# Fitting a minibinder to a PilZ domain

A protein surface that mixes greasy side chains with charged ones poses an awkward problem: a binder has to cover the hydrocarbon without leaving nearby charges stripped of water and short of partners. The site considered here, on a PilZ domain-containing protein from Oxalobacteraceae, is such a surface. Its strands and loops place leucine, isoleucine and valine alongside arginines and an aspartate.

Target sequence: MTDPRREHVRRLLQVDAYITDSHGQHPLTVQIIDIARMGVAFVSDRPMPTGAQFVLHFSFPGSAIRNEITLTVVHSAPIGTHGRYRNGARFLTISEDCAERIFEYVTTAPA

The starting design was a helical minibinder of 78 residues: SNLSIEEKADKVIKLLRNYEENILEIAIAVRDVYYENPDGLEEFKRFLRERMSKEDLKSFKKFASEYLYEDEFKEVFQ

Structure prediction before any mutation:
């Protein structure tokens, strides 16, 4: 069921994840903080350049399925003064199965 | 996980007193109410308004400006 609002519905997702370059190398641990059908937000220990592309690797809580999504950074800004950055990213390449898992997650009501 | 709305508000206020260490925990607590218990949001905001000191409010505004999406910001501030 598609939500017709201007931005797709966000759902909180608090998991450790990592991003790599397009060749699966240079992993950087990040913390996902929310997810929507078309994008994700995460916290990193360094700024992420706007327009940069990375492959995001994560699993939903309780799942062994590894999701891989190519994303592009839309926004990166510092939070606080301890070298942490809040990053917003848009999905560029996503498999149908992964997209369906995300859709189900964001449209299912929390308990 | 079993906290009342009042207890959640008090937790946020306590966390604000060490904002630099707690920004992510504050975000989790506030956004949990907004997304996962929206019926409690007005009560949550009332407890925050009633119990935050001037210093707490300054920290809360800084948190909100740095971390919250525009739609979250509008709903959390009066």
């Amino acid at each position: 069921m598609t939500d017709p609002r201007r931005e797709h519905v966000r759902r909180l997702l608090q998991v450790d994840a990592y991003i790599t370059d397009s060749h699966g190398q240079h992993p950087l641990t990040v913390q996902i903080i929310d997810i929507a059908r078309m994008g994700v937000a995460f916290v990193s220990d360094r700024p992420m350049p706007t327009g940069a592309q990375f492959v995001l690797h994560f699993s939903f809580p309780g799942s062994a399925i590894r999701n891989e999504i190519t994303l592009t950074v839309v926004h990166s800004a510092p939070i606080g003064t301890h070298g942490r950055y809040r990053n917003g990213a848009r999905f560029l390449t996503i498999s149908e199965d992964c997209a369906e898992r995300i859709f189900e997650y964001v449209t299912t009501a929390p308990a | 996980s079993n906290l009342s709305i009042e207890e959640k508000a008090d937790k946020v206020i306590k966390l604000l007193r060490n904002y630099e260490e707690n920004i992510l925990e504050i975000a989790i607590a506030v956004r949990d109410v907004y997304y996962e218990n929206p019926d409690g949001l007005e009560e949550f905001k009332r407890f925050l308004r009633e119990r935050m000191s001037k210093e707490d409010l300054k920290s809360f505004k800084k948190f909100a400006s740095e971390y919250l999406y525009e739609d979250e910001f509008k709903e959390v501030f009066q």

All structures and binding outcomes here were computed, not measured. Each trial altered the incumbent, the best design so far, and was compared with it. At the start, the binder met the target through helices 2, 4 and 5 and one loop.

## Trial 1: Y69W

What Y69W did to predicted binding was weaken it. The binder's loop residue Tyr69 had rested against target Arg10, Asp34 and Arg86 and hydrogen-bonded to Asp34. The variant could not be placed reliably, perhaps because tryptophan is bulkier and lacks the hydroxyl.

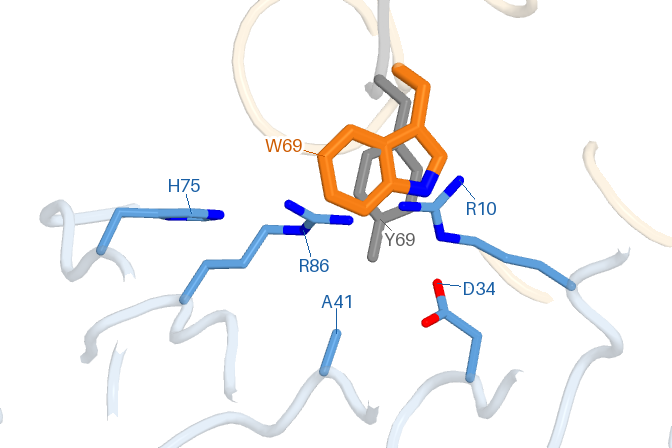
Y69W near target Arg10, Asp34 and Arg86, with the old side chain gray, the new one orange and target residues blue. Only one of the repeated predictions is pictured each time, with dashes for its possible hydrogen bonds; the text goes by what most predictions agree on, which may be fewer bonds.

## Trial 2: E21A

Introducing E21A brought a steep decline in predicted binding. Glu21, on binder helix 2, had only grazed target His82, yet the variant had no dependable binding geometry. So slight a contact does not explain the loss.

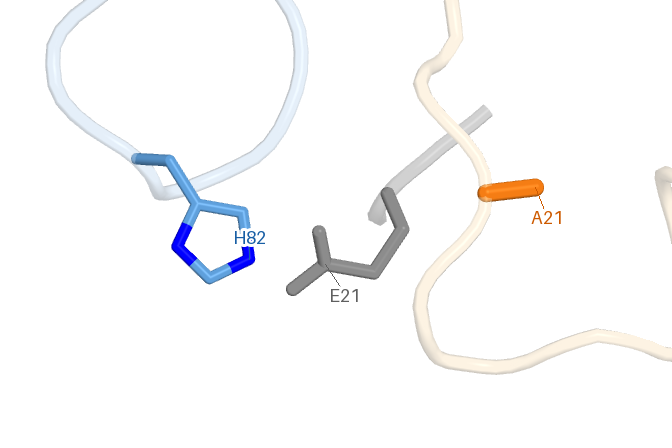
E21A overlaid on the earlier pose, beside target His82.

## Trial 3: D32R

Predicted binding after D32R improved, and this variant became the incumbent. Both the old and new helix 2 side chains merely brushed target Leu12, while binder Glu66 gained contact with target Ile79. The contacts offer no clear reason why reversing this charge helped.

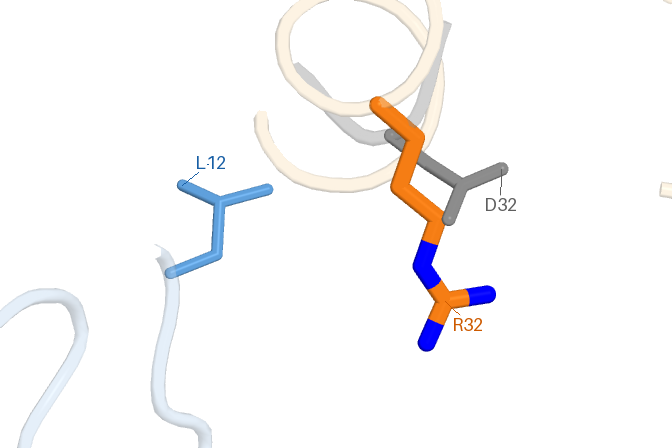
D32R beside target Leu12.

## Trial 4: I28H and Y69D

Carrying I28H and Y69D, the binder was predicted to bind far worse than the incumbent. Its Ile28 had leaned on target Gln14, and its Tyr69 had hydrogen-bonded to target Asp34 and Arg86. No convincing complex emerged. An aspartate near Asp34 might be repelled, but either change could be responsible.

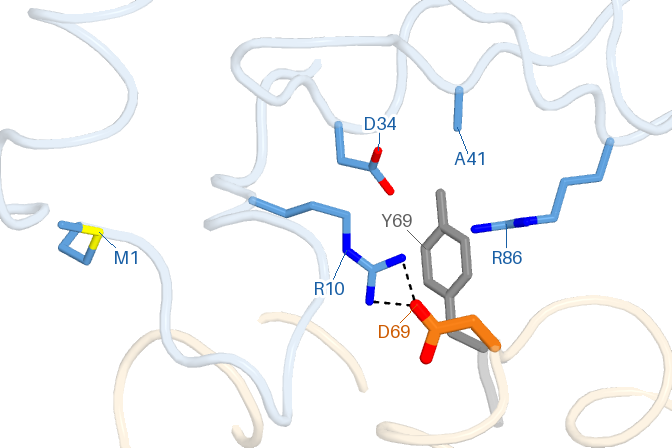
Y69D near target Arg10, Asp34 and Arg86.

## Trial 5: Y35D and E36W

What Y35D and E36W did to modelled binding was weaken it sharply. On binder helix 2, Tyr35 had hydrogen-bonded to target Arg10 and lain against it and Leu12, while Glu36 met target Pro110. The variant's placement was uncertain. Aspartate may be too short and polar to replace the ring, or tryptophan too large for its spot.

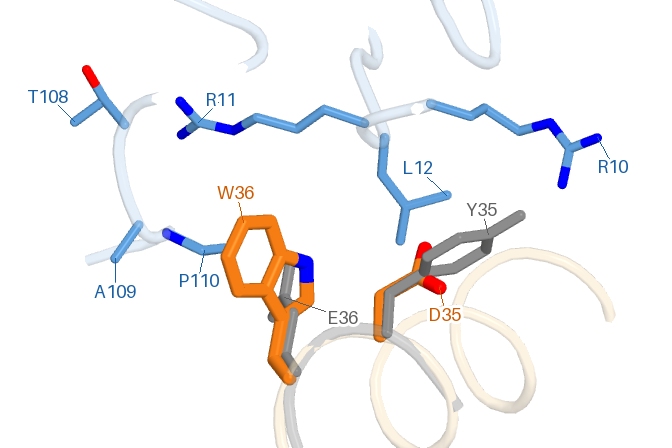
Y35D and E36W overlaid on the earlier pose, near target Arg10, Leu12 and Pro110.

## Trial 6: E21L and L24K

Introducing E21L and L24K produced a large decline in predicted binding, with no trustworthy pose. Leu24, on binder helix 2, had touched target Val43, a nonpolar partner that probably suits lysine poorly. However, the binder also lost Glu21, whose replacement had already proved costly.

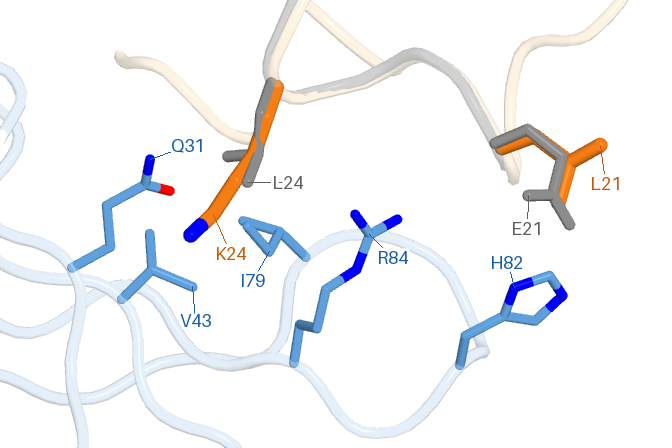
E21L and L24K overlaid on the earlier pose, near target Val43 and His82.

## Trial 7: E66W and Y67F

Computed binding after E66W and Y67F improved greatly, and both helix 4 changes were carried forward. Binder Trp66 gave up glutamate's hydrogen bond to the target Gly80 backbone and lay against Ile79 and Gly80. Binder Phe67 kept tyrosine's contacts with target Ile33 and Ile79 and its backbone hydrogen bond to Arg86, and also reached Val43. Better coverage of this greasy patch is a plausible reason, though neither change can be credited alone.

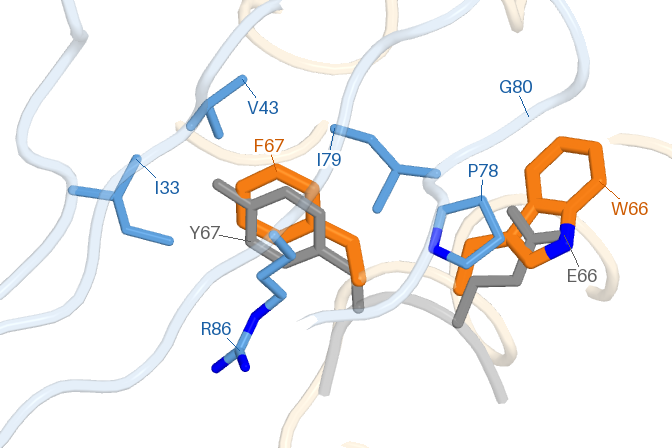
E66W and Y67F near target Ile33, Val43, Ile79 and Gly80.

## Trial 8: Y34L

Carrying Y34L, the binder was predicted to bind better than the incumbent, and replaced it. Neither tyrosine nor leucine at this helix 2 position made lasting contact with the target, so the interface leaves the gain unexplained.

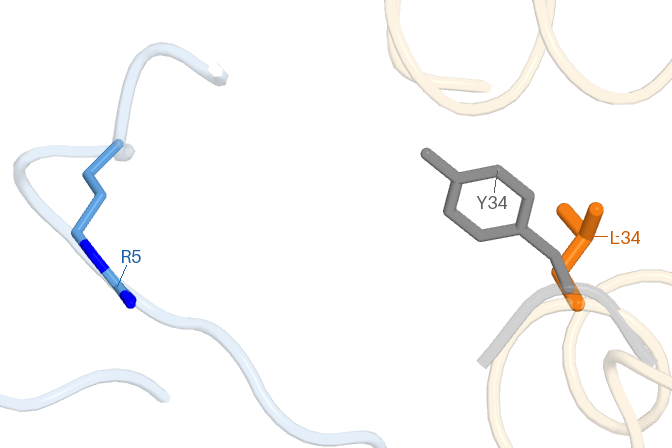
Y34L with target Arg5.

## Trial 9: E20D

What E20D did to predicted binding was leave it about the same, so the incumbent stayed. Like glutamate, Asp20 on binder helix 2 nestled against target Gly80, Thr81 and His82, with hydrogen bonds to Thr81 and, through its own backbone, Arg84. The shorter acid apparently sufficed, although binder Phe67 lost touch with target Val43.

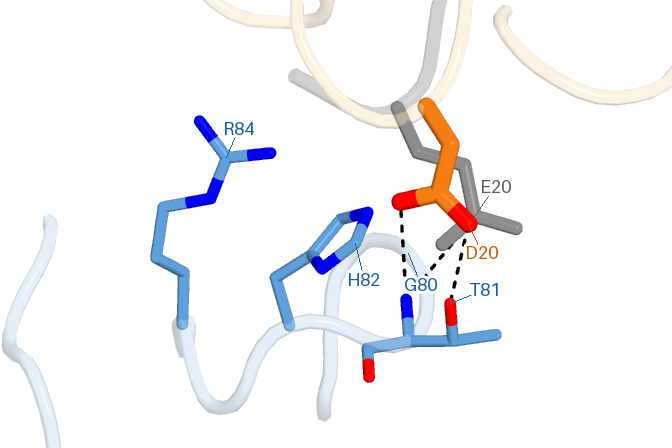
E20D beside target Gly80, Thr81, His82 and Arg84.

## Trial 10: Y35E

Introducing Y35E gave a severe decline in modelled binding and no reliable complex. Glutamate might seem a natural partner for target Arg10, but binder Tyr35 had supplied both a hydrogen bond to it and a broad surface against it and Leu12. An acid probably could not do both jobs.

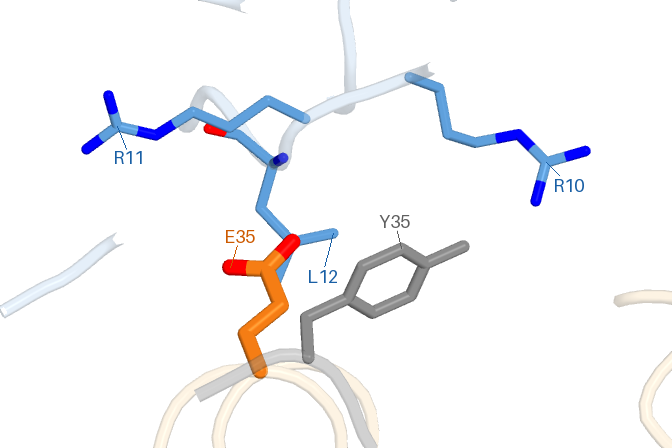
Y35E overlaid on the earlier pose, near target Arg10 and Leu12.

## Trial 11: E21F and E72F

Predicted binding after E21F and E72F deteriorated badly, leaving the pose unresolved. Binder Glu21 had skimmed target His82 and Arg84, while Glu72, on binder helix 5, had formed a salt bridge with target Arg10. Phenylalanine cannot make that ion pair, but this trial did not separate the two changes.

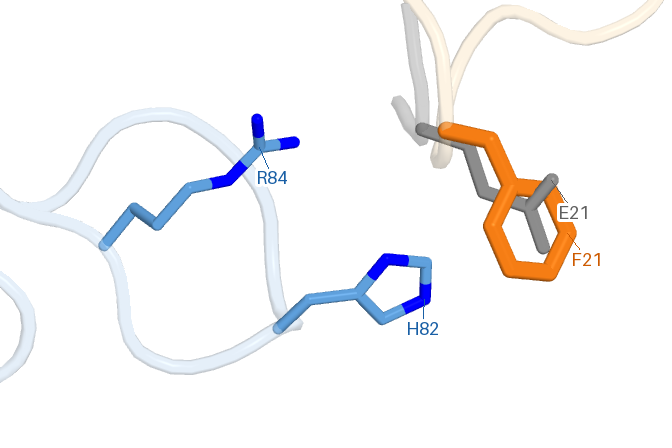
E21F overlaid on the earlier pose, beside target His82 and Arg84.

## Trial 12: R31M and Y69W

Carrying R31M and Y69W, the binder was expected to bind far worse than the incumbent. Its Arg31, on helix 2, had formed a salt bridge with target Asp34 and a hydrogen bond to the Ile33 backbone. With binder Tyr69 also replaced, Asp34 may have been left without suitable partners, though no credible pose was available to confirm this.

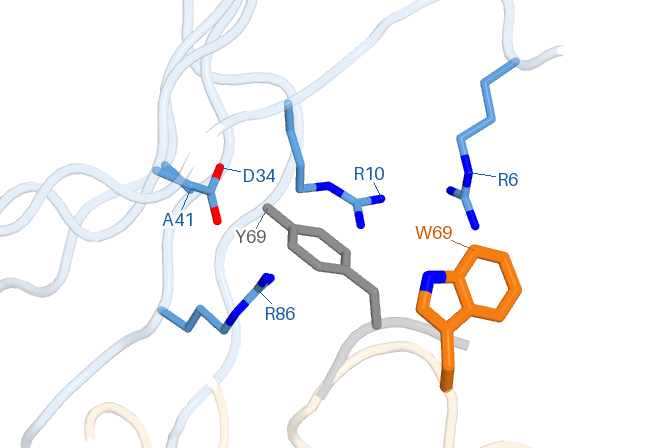
Y69W overlaid on the earlier pose, near target Arg10, Asp34 and Arg86.

## Trial 13: I23M

What I23M did to computed binding was weaken it drastically. Ile23, on binder helix 2, had sat against target Ile79, and the variant found no well-defined placement. Methionine is also hydrophobic, which suggests that isoleucine's compact, branched shape mattered.

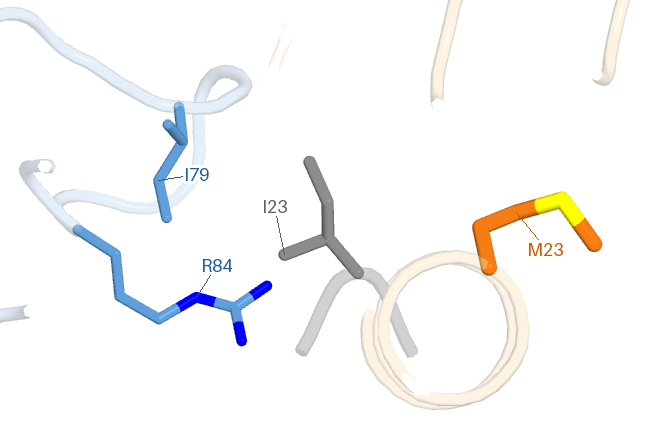
I23M overlaid on the earlier pose, near target Ile79 and Arg84.

## Trial 14: R31L and E75S

Introducing R31L and E75S led to a large drop in predicted binding. Binder Leu31 still touched target Leu12 but lost arginine's bonds to Asp34 and Ile33, and binder Tyr35 switched its hydrogen bond from target Arg10 to Asp34. Position 75, on binder helix 5, had no persistent contact before or after, making R31L the likelier, though unproven, cause.

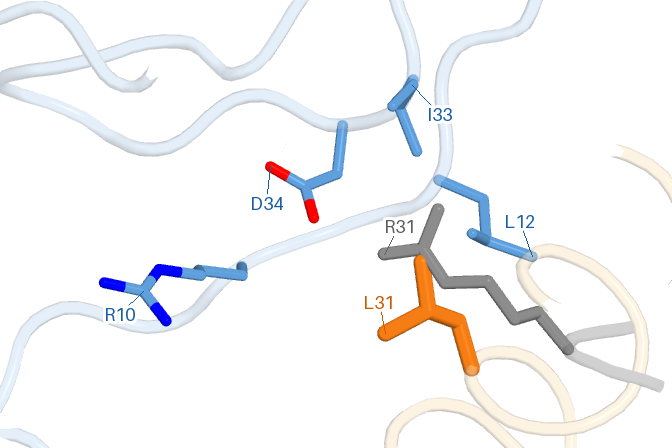
R31L near target Arg10, Leu12, Ile33 and Asp34.

## Trial 15: Y35F and E36R

Modelled binding after Y35F and E36R deteriorated greatly. The binder shifted, and neither new side chain held on to the target, whereas the old pair had met target Arg10, Leu12 and Pro110. The missing hydroxyl, the reversed charge or both may have unseated it.

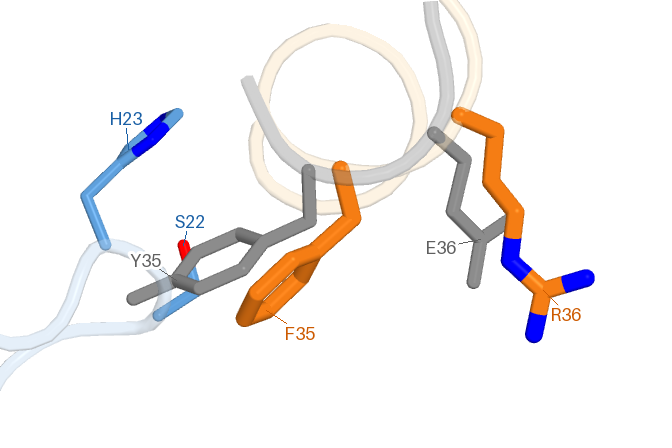
Y35F and E36R near target Ser22 and His23, with the old binder overlaid on the new pose.

## Trial 16: F67D and Y69R

Carrying F67D and Y69R, the binder was predicted to bind far worse than the incumbent and could not be positioned with confidence. In the old arrangement, aspartate would face target Ile33, Val43 and Ile79, and arginine would approach target Arg10 and Arg86. Charge burial and repulsion are both plausible penalties.

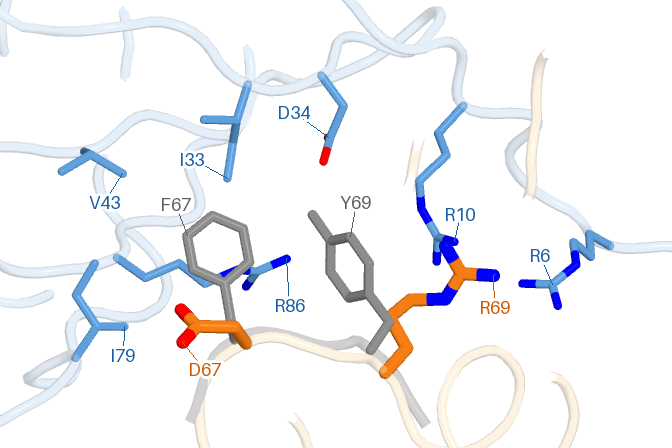
F67D and Y69R overlaid on the earlier pose, near target Arg10, Ile33, Ile79 and Arg86.

## Trial 17: E72F

What E72F alone did to predicted binding was weaken it severely, with no settled pose. The change was therefore damaging even without E21F, probably because it removed the salt bridge between binder Glu72 and target Arg10.

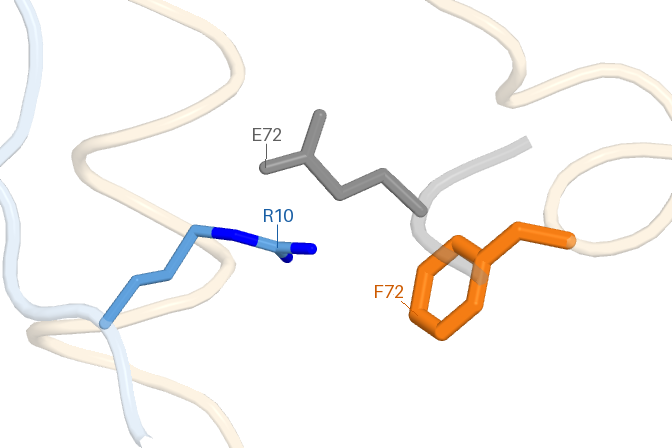
E72F overlaid on the earlier pose, beside target Arg10.

## Trial 18: R31L and W66E

Introducing R31L and W66E brought a steep fall in computed binding. Binder Leu31 again lacked arginine's polar bonds, and binder Tyr69 lost its hold on target Asp34. Binder Glu66 regained its hydrogen bond to the target Gly80 backbone but gave up tryptophan's packing there. Losses in either region could have contributed.

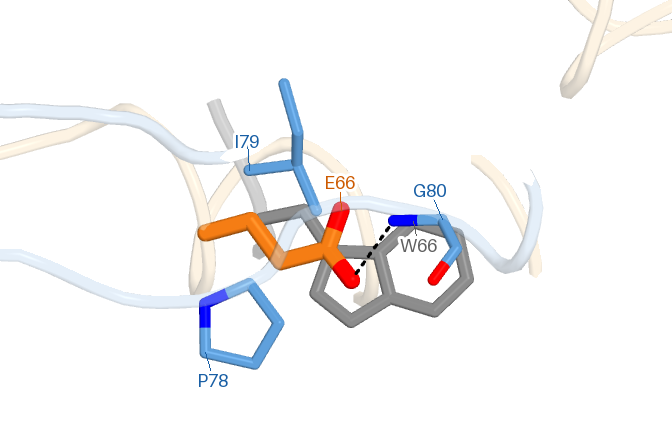
W66E beside target Pro78, Ile79 and Gly80.

## The resulting design

The best design came from trial 8 and carried D32R, Y34L, E66W and Y67F. It was predicted to bind far better than the start, with a confidently modelled interface.

Final sequence: SNLSIEEKADKVIKLLRNYEENILEIAIAVRRVLYENPDGLEEFKRFLRERMSKEDLKSFKKFASWFLYEDEFKEVFQ

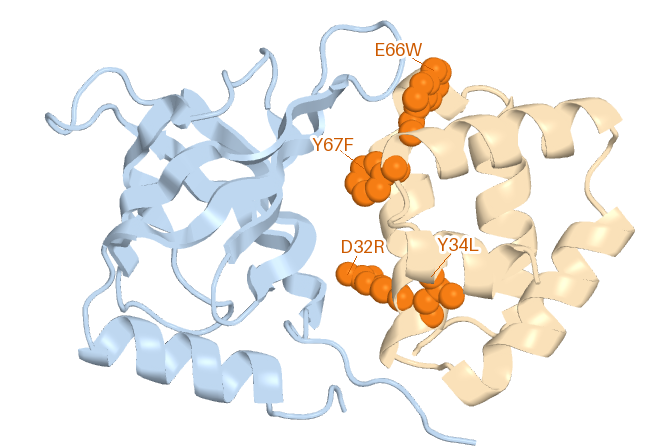
The final complex, with the target pale blue, the binder pale orange and side chains that differ from the start as orange spheres.

## What this target wants

The predictions favor nonpolar side chains over target Ile33, Val43 and Ile79: the binder's branched Ile23, its Leu24, and the aromatic pair Trp66 and Phe67. Around target Arg10 and Asp34, they favor complementary charges and hydrogen-bonding rings. Binder Arg31 paired with the aspartate, binder Glu72 and the untested Asp71 paired with the arginine, and binder Tyr35 and Tyr69 combined packing with hydrogen bonds. At the target's Thr81 loop, either acid served at binder position 20.

The predictions also favor Glu21, Arg32 and Leu34 in the binder, for reasons the contacts do not reveal. They argue against trading the interface tyrosines for charged residues, enlarging Tyr69 to tryptophan, replacing salt bridges with hydrophobic side chains, or putting charge on the greasy patch, although some of that evidence comes only from paired changes.